The target was UPF0102 protein Ajs_0414, from Pseudomonadota.

Target sequence: MGFLGKKVNGSAPARTTRAAGQAGEDRALAHLTAAGLALVERNYRTPGRGGGEIDLILRERDGTLVFVEVRSRGASAYGGAGGSIGVAKQRRIVFAAQHYLLRWPAPPPCRFDAVLIEGDRLQWLRGAFDAA

Starting minibinder: NVSLKKIKKAKKIVKKFIKKLEEHPEDEGSPDRVKYMKKFVKRNLKTLKRLDAGAKPTKKESGKVISILVVFGPQ

Backbone model:
């Protein structure tokens, strides 16, 4: 009654949120690198508590830095509009990107992408938002 | 592609920042950093003027506008 009934589908049920998130990031990274992007860094975090973080940082062949947010939809029917990243999350990602970009004397071009994962579906949204 | 509104905002930010670098360079960092920042903003101002005049931005140019907004814009 109070405990969630088992939902078994041939894979281990009750996966941890961290384990599910890691699997989604690995799938996103594989997709992006197959499309020709080069990995620069994973799980970038600004110093201090309450800062920002970026799931994946990749680079296009033209040198553009691509900051990627990976979202897994396997556990949630409650989402913002379809792949939309909420304003608060956007601000944290932009804050982290700002901090990251200061390492260059002349920061390269950049964009913000999202990868949405729902079951076996993967959707790559190029330019999912800008520095609103 | 980045909107004309964002292009105009980036152009205004860059112009304001050039003025800051010229008037109070000591507030913006070491002499070497100020030198690099001046080069960066001057090159991007040329691009921004062209885009503001109606040229369609390339994907890379859109990325440059975004970088300007991220690095120099209000947060």
């Amino acid at each position: 009654m109070g405990f969630l009934g088992k939902k078994v589908n041939g894979s281990a049920p009750a996966r941890t949120t961290r384990a599910a998130g890691q699997a989604g990031e690995d799938r996103a990274l594989a997709h992006l690198t197959a499309a020709g992007l080069a990995l620069v860094e994973r799980n970038y975090r600004t110093p201090g508590r309450g800062g920002g973080e970026i799931d994946l940082i990749l680079r296009e062949r033209d040198g553009t830095l691509v900051f990627v947010e990976v979202r897994s939809r396997g556990a949630s029917a409650y989402g913002g509009a379809g792949g939309s990243i909420g304003v608060a999350k956007q601000r944290r990602i932009v804050f982290a990107a700002q901090h990251y970009l200061l390492r260059w004397p002349a920061p390269p071009p950049c964009r913000f992408d999202a990868v949405l994962i729902e079951g076996d579906r993967l959707q790559w949204l190029r330019g999912a938002f800008d520095a609103a | 592609n980045v909107s004309l509104k964002k292009i105009k905002k980036a152009k205004k930010i860059v112009k304001k920042f050039i003025k800051k670098l010229e008037e109070h360079p000591e507030d913006e960092g070491s002499p070497d950093r100020v030198k690099y920042m001046k080069k960066f903003v001057k090159r991007n101002l040329k691009t921004l003027k062209r885009l503001d005049a109606g040229a369609k931005p390339t994907k890379k140019e859109s990325g440059k506008v975004i970088s300007i907004l991220v690095v120099f814009g209000p947060q």

All structures and outcomes here were computed, and none was measured in an experiment.

The first mutant carried K64A in the binder's third helix, where the lysine lay against target P109. The result was a predicted gain, and this mutant became the incumbent, the design on which further substitutions were made. Alanine only grazed P109, so the long, charged side chain was apparently dispensable. Alanine's preference for helices may have helped.

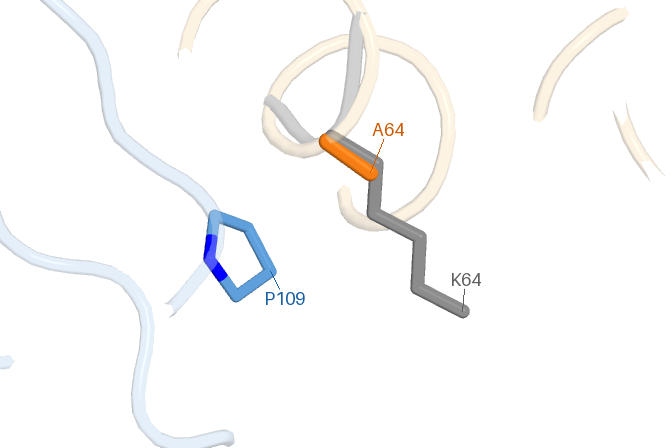
K64A beside target P109, with the old side chain in gray, the new one in orange and target residues in blue. Dashes in these pictures mark polar contacts in a single prediction; the text goes by what most predictions agree on, which may be fewer bonds.

L69F changed a third-helix leucine that just brushed target A131. It was predicted to weaken binding. The phenylalanine rested on target A131 and A132, while binder K6 moved from target D130 to A132. Separating that lysine from an acidic partner may have cost more than the ring added.

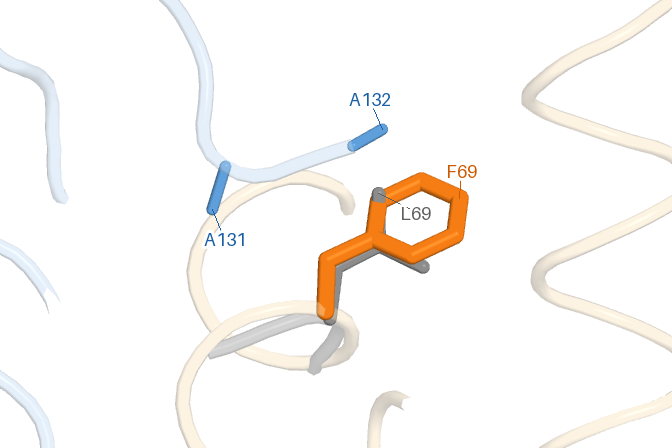
L69F with target A131 and A132.

S67V replaced a third-helix serine that hydrogen-bonded to the target backbone at P108 and C110. A large predicted loss followed, and the binder could no longer be placed reliably. Valine has no hydroxyl to make those bonds, and its branched side chain probably crowded the site.

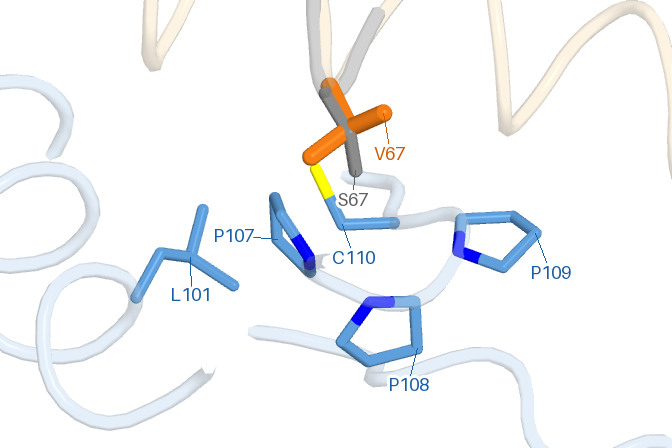
S67V among target L101 and P107 through C110.

One helical turn earlier, binder G63 shared a backbone-to-backbone hydrogen bond with target C110. G63W was predicted to weaken binding severely, leaving no trustworthy model of the complex. Glycine lets two backbones approach closely, and an indole ring likely held them apart.

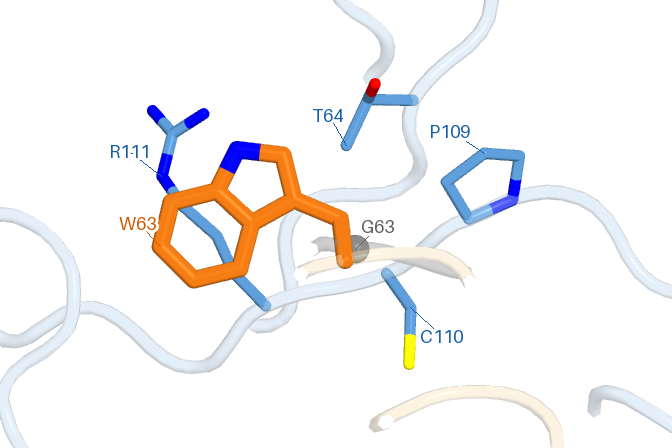
G63W with target T64, P109, C110 and R111.

Q75Y altered the binder's C-terminal residue, which leaned on target Q98 from a loop. This came out as a predicted loss against the incumbent. Tyrosine made only glancing contact with target R91 and Q98, suggesting that the rigid ring settled less well than the flexible glutamine.

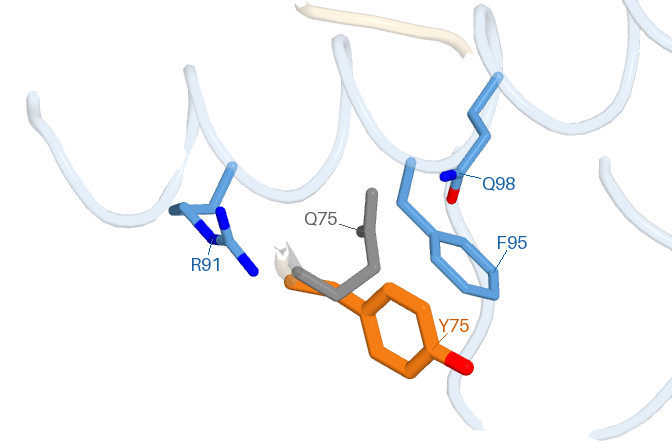
Q75Y near target R91, F95 and Q98.

V70E put a carboxylate in place of a third-helix valine that nestled among target V94, A97, Q98, L101 and F112, with its backbone hydrogen-bonded to Q98. The predicted loss was large, and no dependable binding arrangement emerged. Burying a charge in this mostly hydrophobic patch was the likely problem.

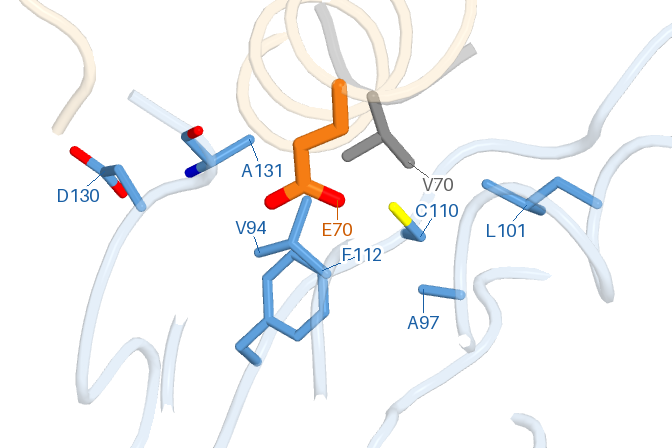
V70E overlaid on the earlier design's pose, with target residues including V94, A97, L101 and F112.

S67K returned to the binder serine that bonded to the backbone of target P108 and C110. Predicted binding fell far below the incumbent's, and the binder's placement became uncertain. Lysine can donate hydrogen bonds, but it was presumably much too long to make them where serine did.

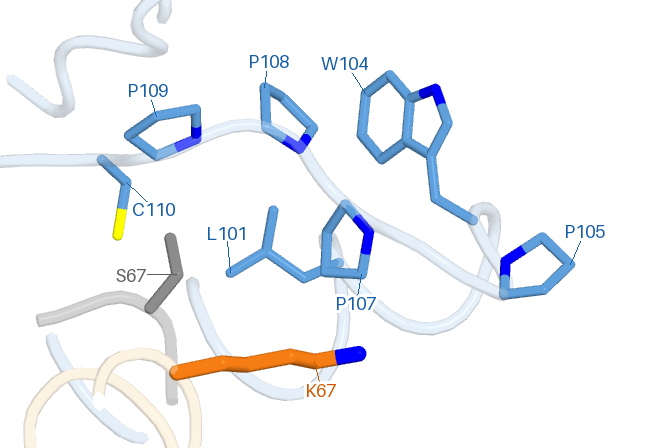
S67K with target residues including L101, W104, P108 and C110.

V71A trimmed a third-helix valine that touched target L101 and P107 and hydrogen-bonded through its backbone to Q98. Predicted binding was essentially unchanged, so the incumbent stayed. Alanine kept the L101 and P107 contacts without the Q98 bond. Binder R33, S67 and F72 picked up target P105, P109 and P107, respectively, while binder S67 lost its bond to C110 and binder Q75 left Q98. These changes may have roughly cancelled.

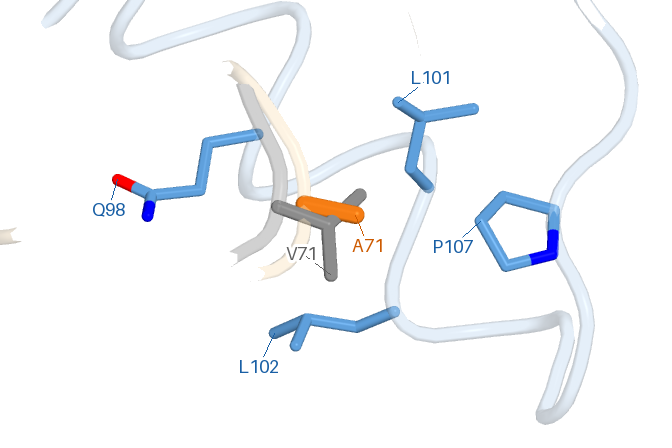
V71A with target Q98, L101, L102 and P107.

G63R placed arginine at the binder glycine whose backbone paired with target C110. It brought a steep predicted loss, with no convincing docked structure. Acidic target residues E60 and D62 lay nearby, but any attraction to them apparently could not make up for the lack of room.

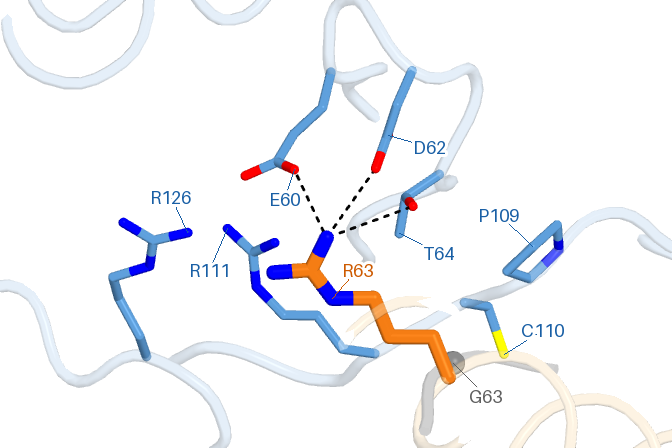
G63R with target residues including E60, D62, C110 and R111.

With S67L, leucine took over from the serine that bonded to the target backbone at P108 and C110. This was predicted to weaken binding greatly, and the complex could not be modelled with confidence. Together with valine and lysine, the result suggested that the site needed both small size and a hydroxyl.

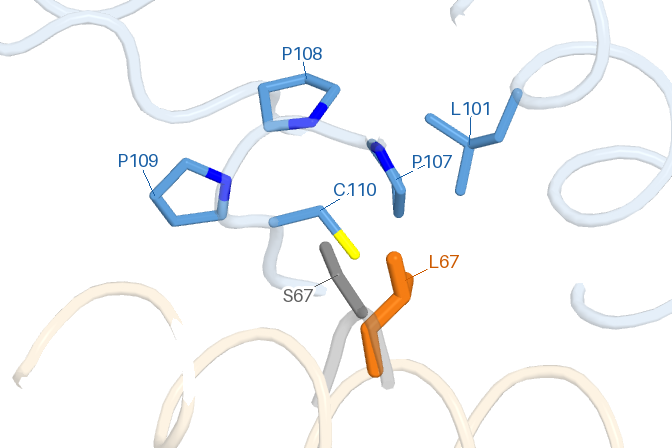
S67L beside target L101 and P107 through C110.

G63M put a flexible, uncharged side chain at the binder's backbone contact with target C110. The mutant showed a heavy predicted loss and had no well-defined position on the target. Even an unbranched side chain seemed too much for this gap.

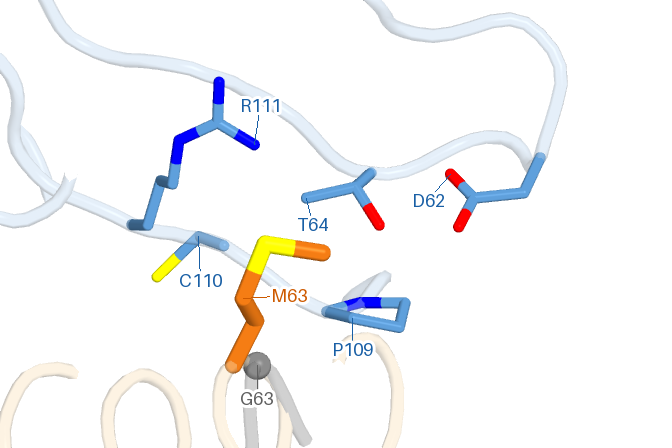
G63M overlaid on the earlier design's pose, with target D62, T64 and P109 through R111.

I66T changed a third-helix isoleucine that sat against target C110 and F112. It was predicted to strengthen binding, and the incumbent now carried both K64A and I66T. Threonine kept the same partners, while binder R33 gained contact with target P105 and binder Q75 lost contact with target Q98. A smaller, more polar residue with similar branching may have let the binder seat better, though the contacts did not establish that.

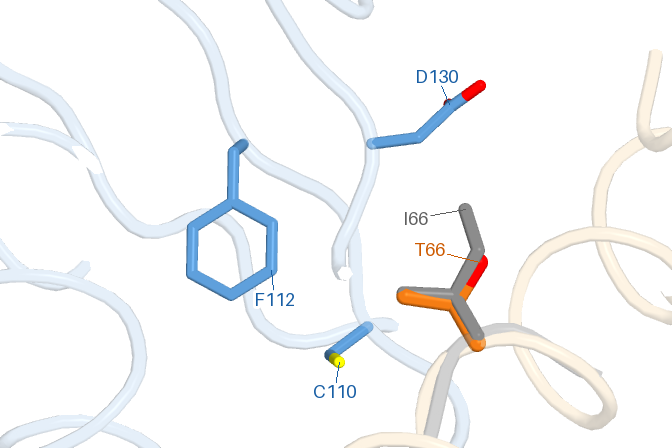
I66T with target C110, F112 and D130.

S62L, made on this new incumbent, replaced a third-helix serine with no consistent target contact. The outcome was a predicted loss. Leucine found no lasting partner either, and binder R33 slipped off target P105. The effect was probably indirect, perhaps through a change in how the binder's helices sat together.

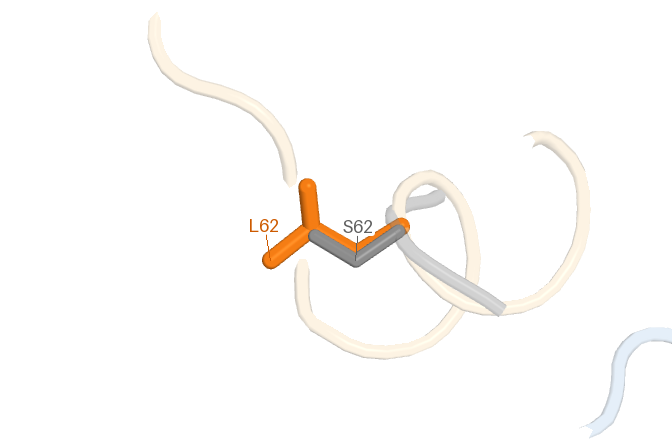
S62L, with no target residue close enough to draw.

R33L substituted the second-helix arginine that rested on target P105. Modelled binding dropped sharply. The binder shifted, with leucine meeting target P47 and H99, binder F17 reaching target Q98, and binder M37 and F40 touching target L102. Meanwhile, binder Y36 left target P105, binder F40 left target A106, and binder K60 lost its hydrogen bond to the backbone of target D62. Arginine seemed to help hold the original orientation, and the new contacts were apparently a poor trade.

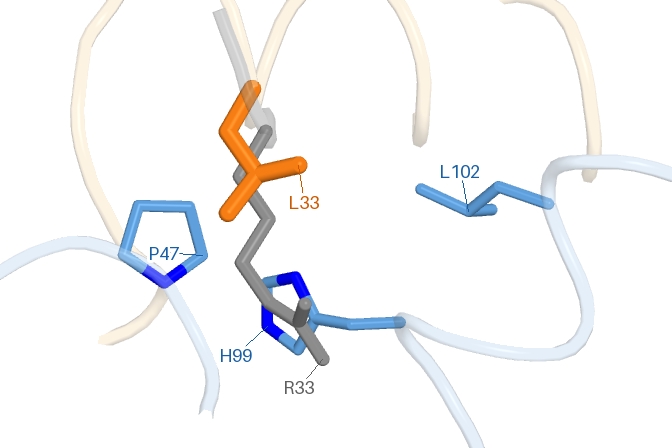
R33L with the old binder overlaid on the new pose, beside target P47, H99 and L102.

V71L enlarged the binder valine that, in this incumbent, lay against target L101 and P107. The prediction was about level, and the substitution was not kept. Leucine retained both partners, reached target L102 and made a hydrogen bond from its backbone to target Q98. Taken with V71A, this suggested a site tolerant of different aliphatic sizes, where extra contact brought little benefit.

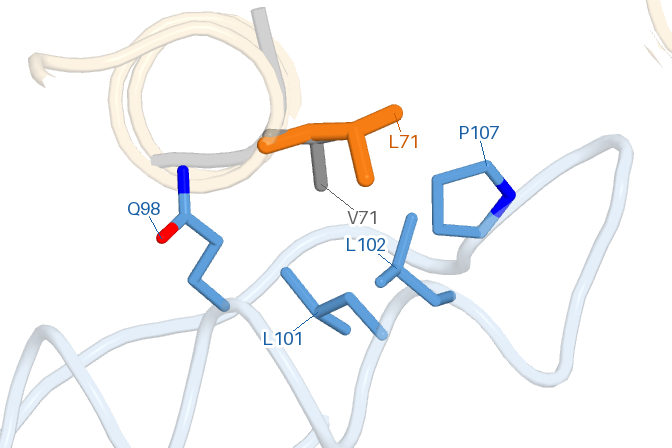
V71L among target Q98, L101, L102 and P107.

G63M was then tried with I66T present, where the glycine still paired with the backbone of target C110. It again gave a large predicted loss and no reliable complex. The smaller residue a turn away had evidently not opened enough space for methionine.

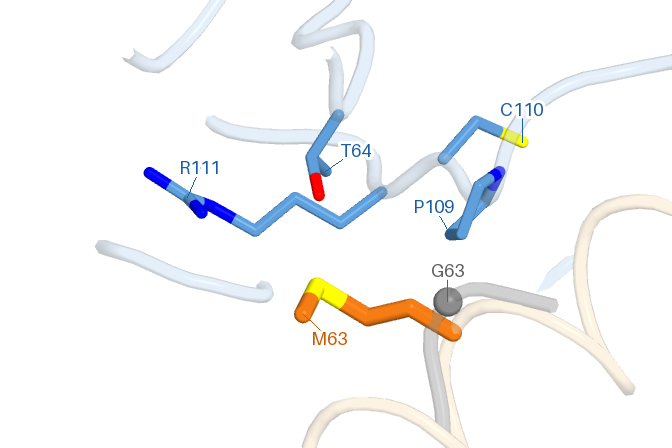
G63M with target T64, P109, C110 and R111.

T66Y exchanged the binder threonine touching target C110 and F112 for an aromatic residue. Binding was predicted to be much weaker. Tyrosine gave up both partners, instead hydrogen-bonding to target D130 and lying against D130 and A131. The ring probably could not fit where isoleucine and threonine had, and its new hydrogen bond did not appear to compensate.

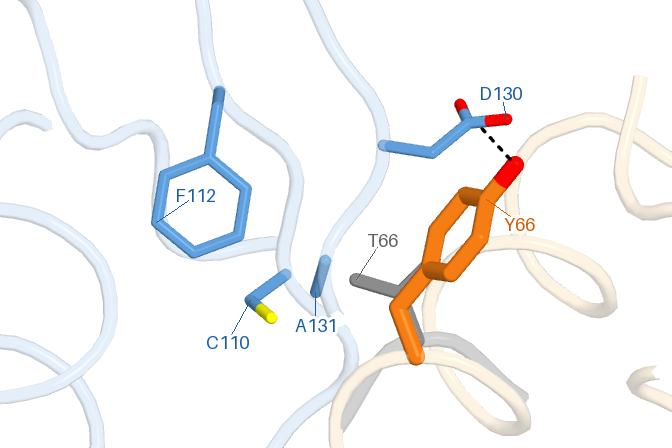
T66Y with target C110, F112, D130 and A131.

F40L changed a second-helix phenylalanine that covered target A106 and P107. This produced a major predicted loss. Leucine still touched A106 but no longer reached P107. Aromatic faces stack well against proline rings, which could explain why hydrophobicity alone was not enough here.

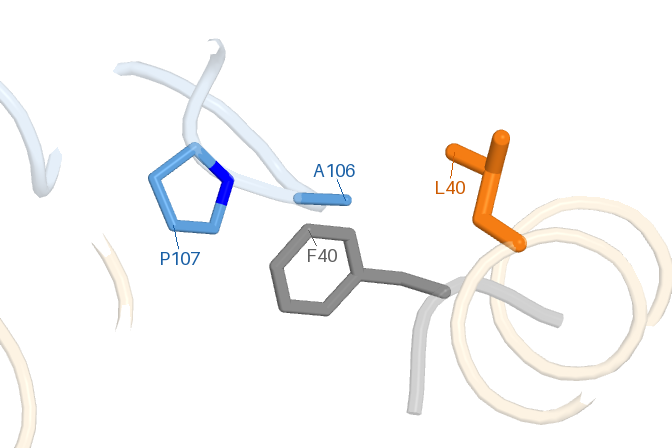
F40L beside target A106 and P107.

F17Q replaced a first-helix phenylalanine that had no persistent contact with the target. It yielded a predicted gain and became the incumbent. Glutamine made no steady target contact either, and the backbone of binder V70 lost its hydrogen bond to target Q98, so the contacts did not explain the improvement.

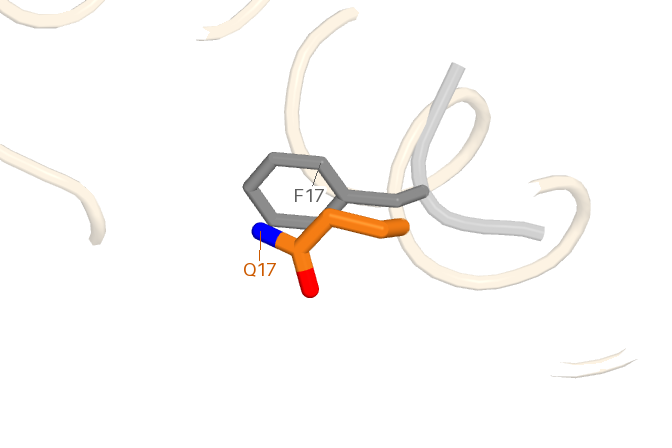
F17Q, with no target residue near enough to be shown.

The best design overall combined K64A, I66T and F17Q. It had a confidently modelled interface and showed a large predicted gain over the starting minibinder.

Its sequence: NVSLKKIKKAKKIVKKQIKKLEEHPEDEGSPDRVKYMKKFVKRNLKTLKRLDAGAKPTKKESGAVTSILVVFGPQ

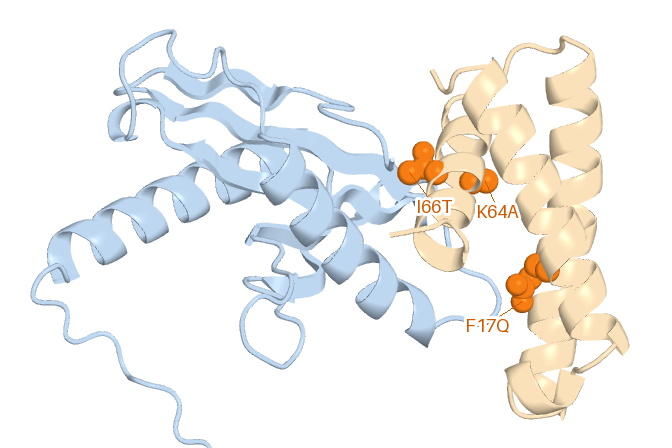
The whole final complex, with the target in pale blue, the binder in pale orange and the side chains changed by F17Q, K64A and I66T as orange spheres.

For this target, the predictions favored a binder helix lying very close to the target backbone from P108 to C110. That meant glycine at binder position 63, allowing a backbone hydrogen bond, and serine at 67, supplying a small hydroxyl-bearing side chain. Every larger residue tried at either position caused a large predicted loss. Binder position 66 did best with a compact threonine against target C110 and F112, less well with isoleucine, and poorly with tyrosine. At binder position 70, valine suited the hydrophobic patch around target V94, A97, L101 and F112, whereas glutamate was strongly disfavored. Position 71 was more forgiving, accepting alanine, valine or leucine.

On the binder's second helix, the predictions favored an aromatic ring at 40 over target A106 and P107, and arginine at 33, which in the best design touched target P105 and hydrogen-bonded to the backbone of L102. Elsewhere on the binder, they preferred alanine at 64, serine at 62, leucine at 69 and glutamine at 17 and 75. They argued against adding bulk where the backbones met, putting charge into the hydrophobic patch, and trading established contacts for new ones toward the target's C-terminus.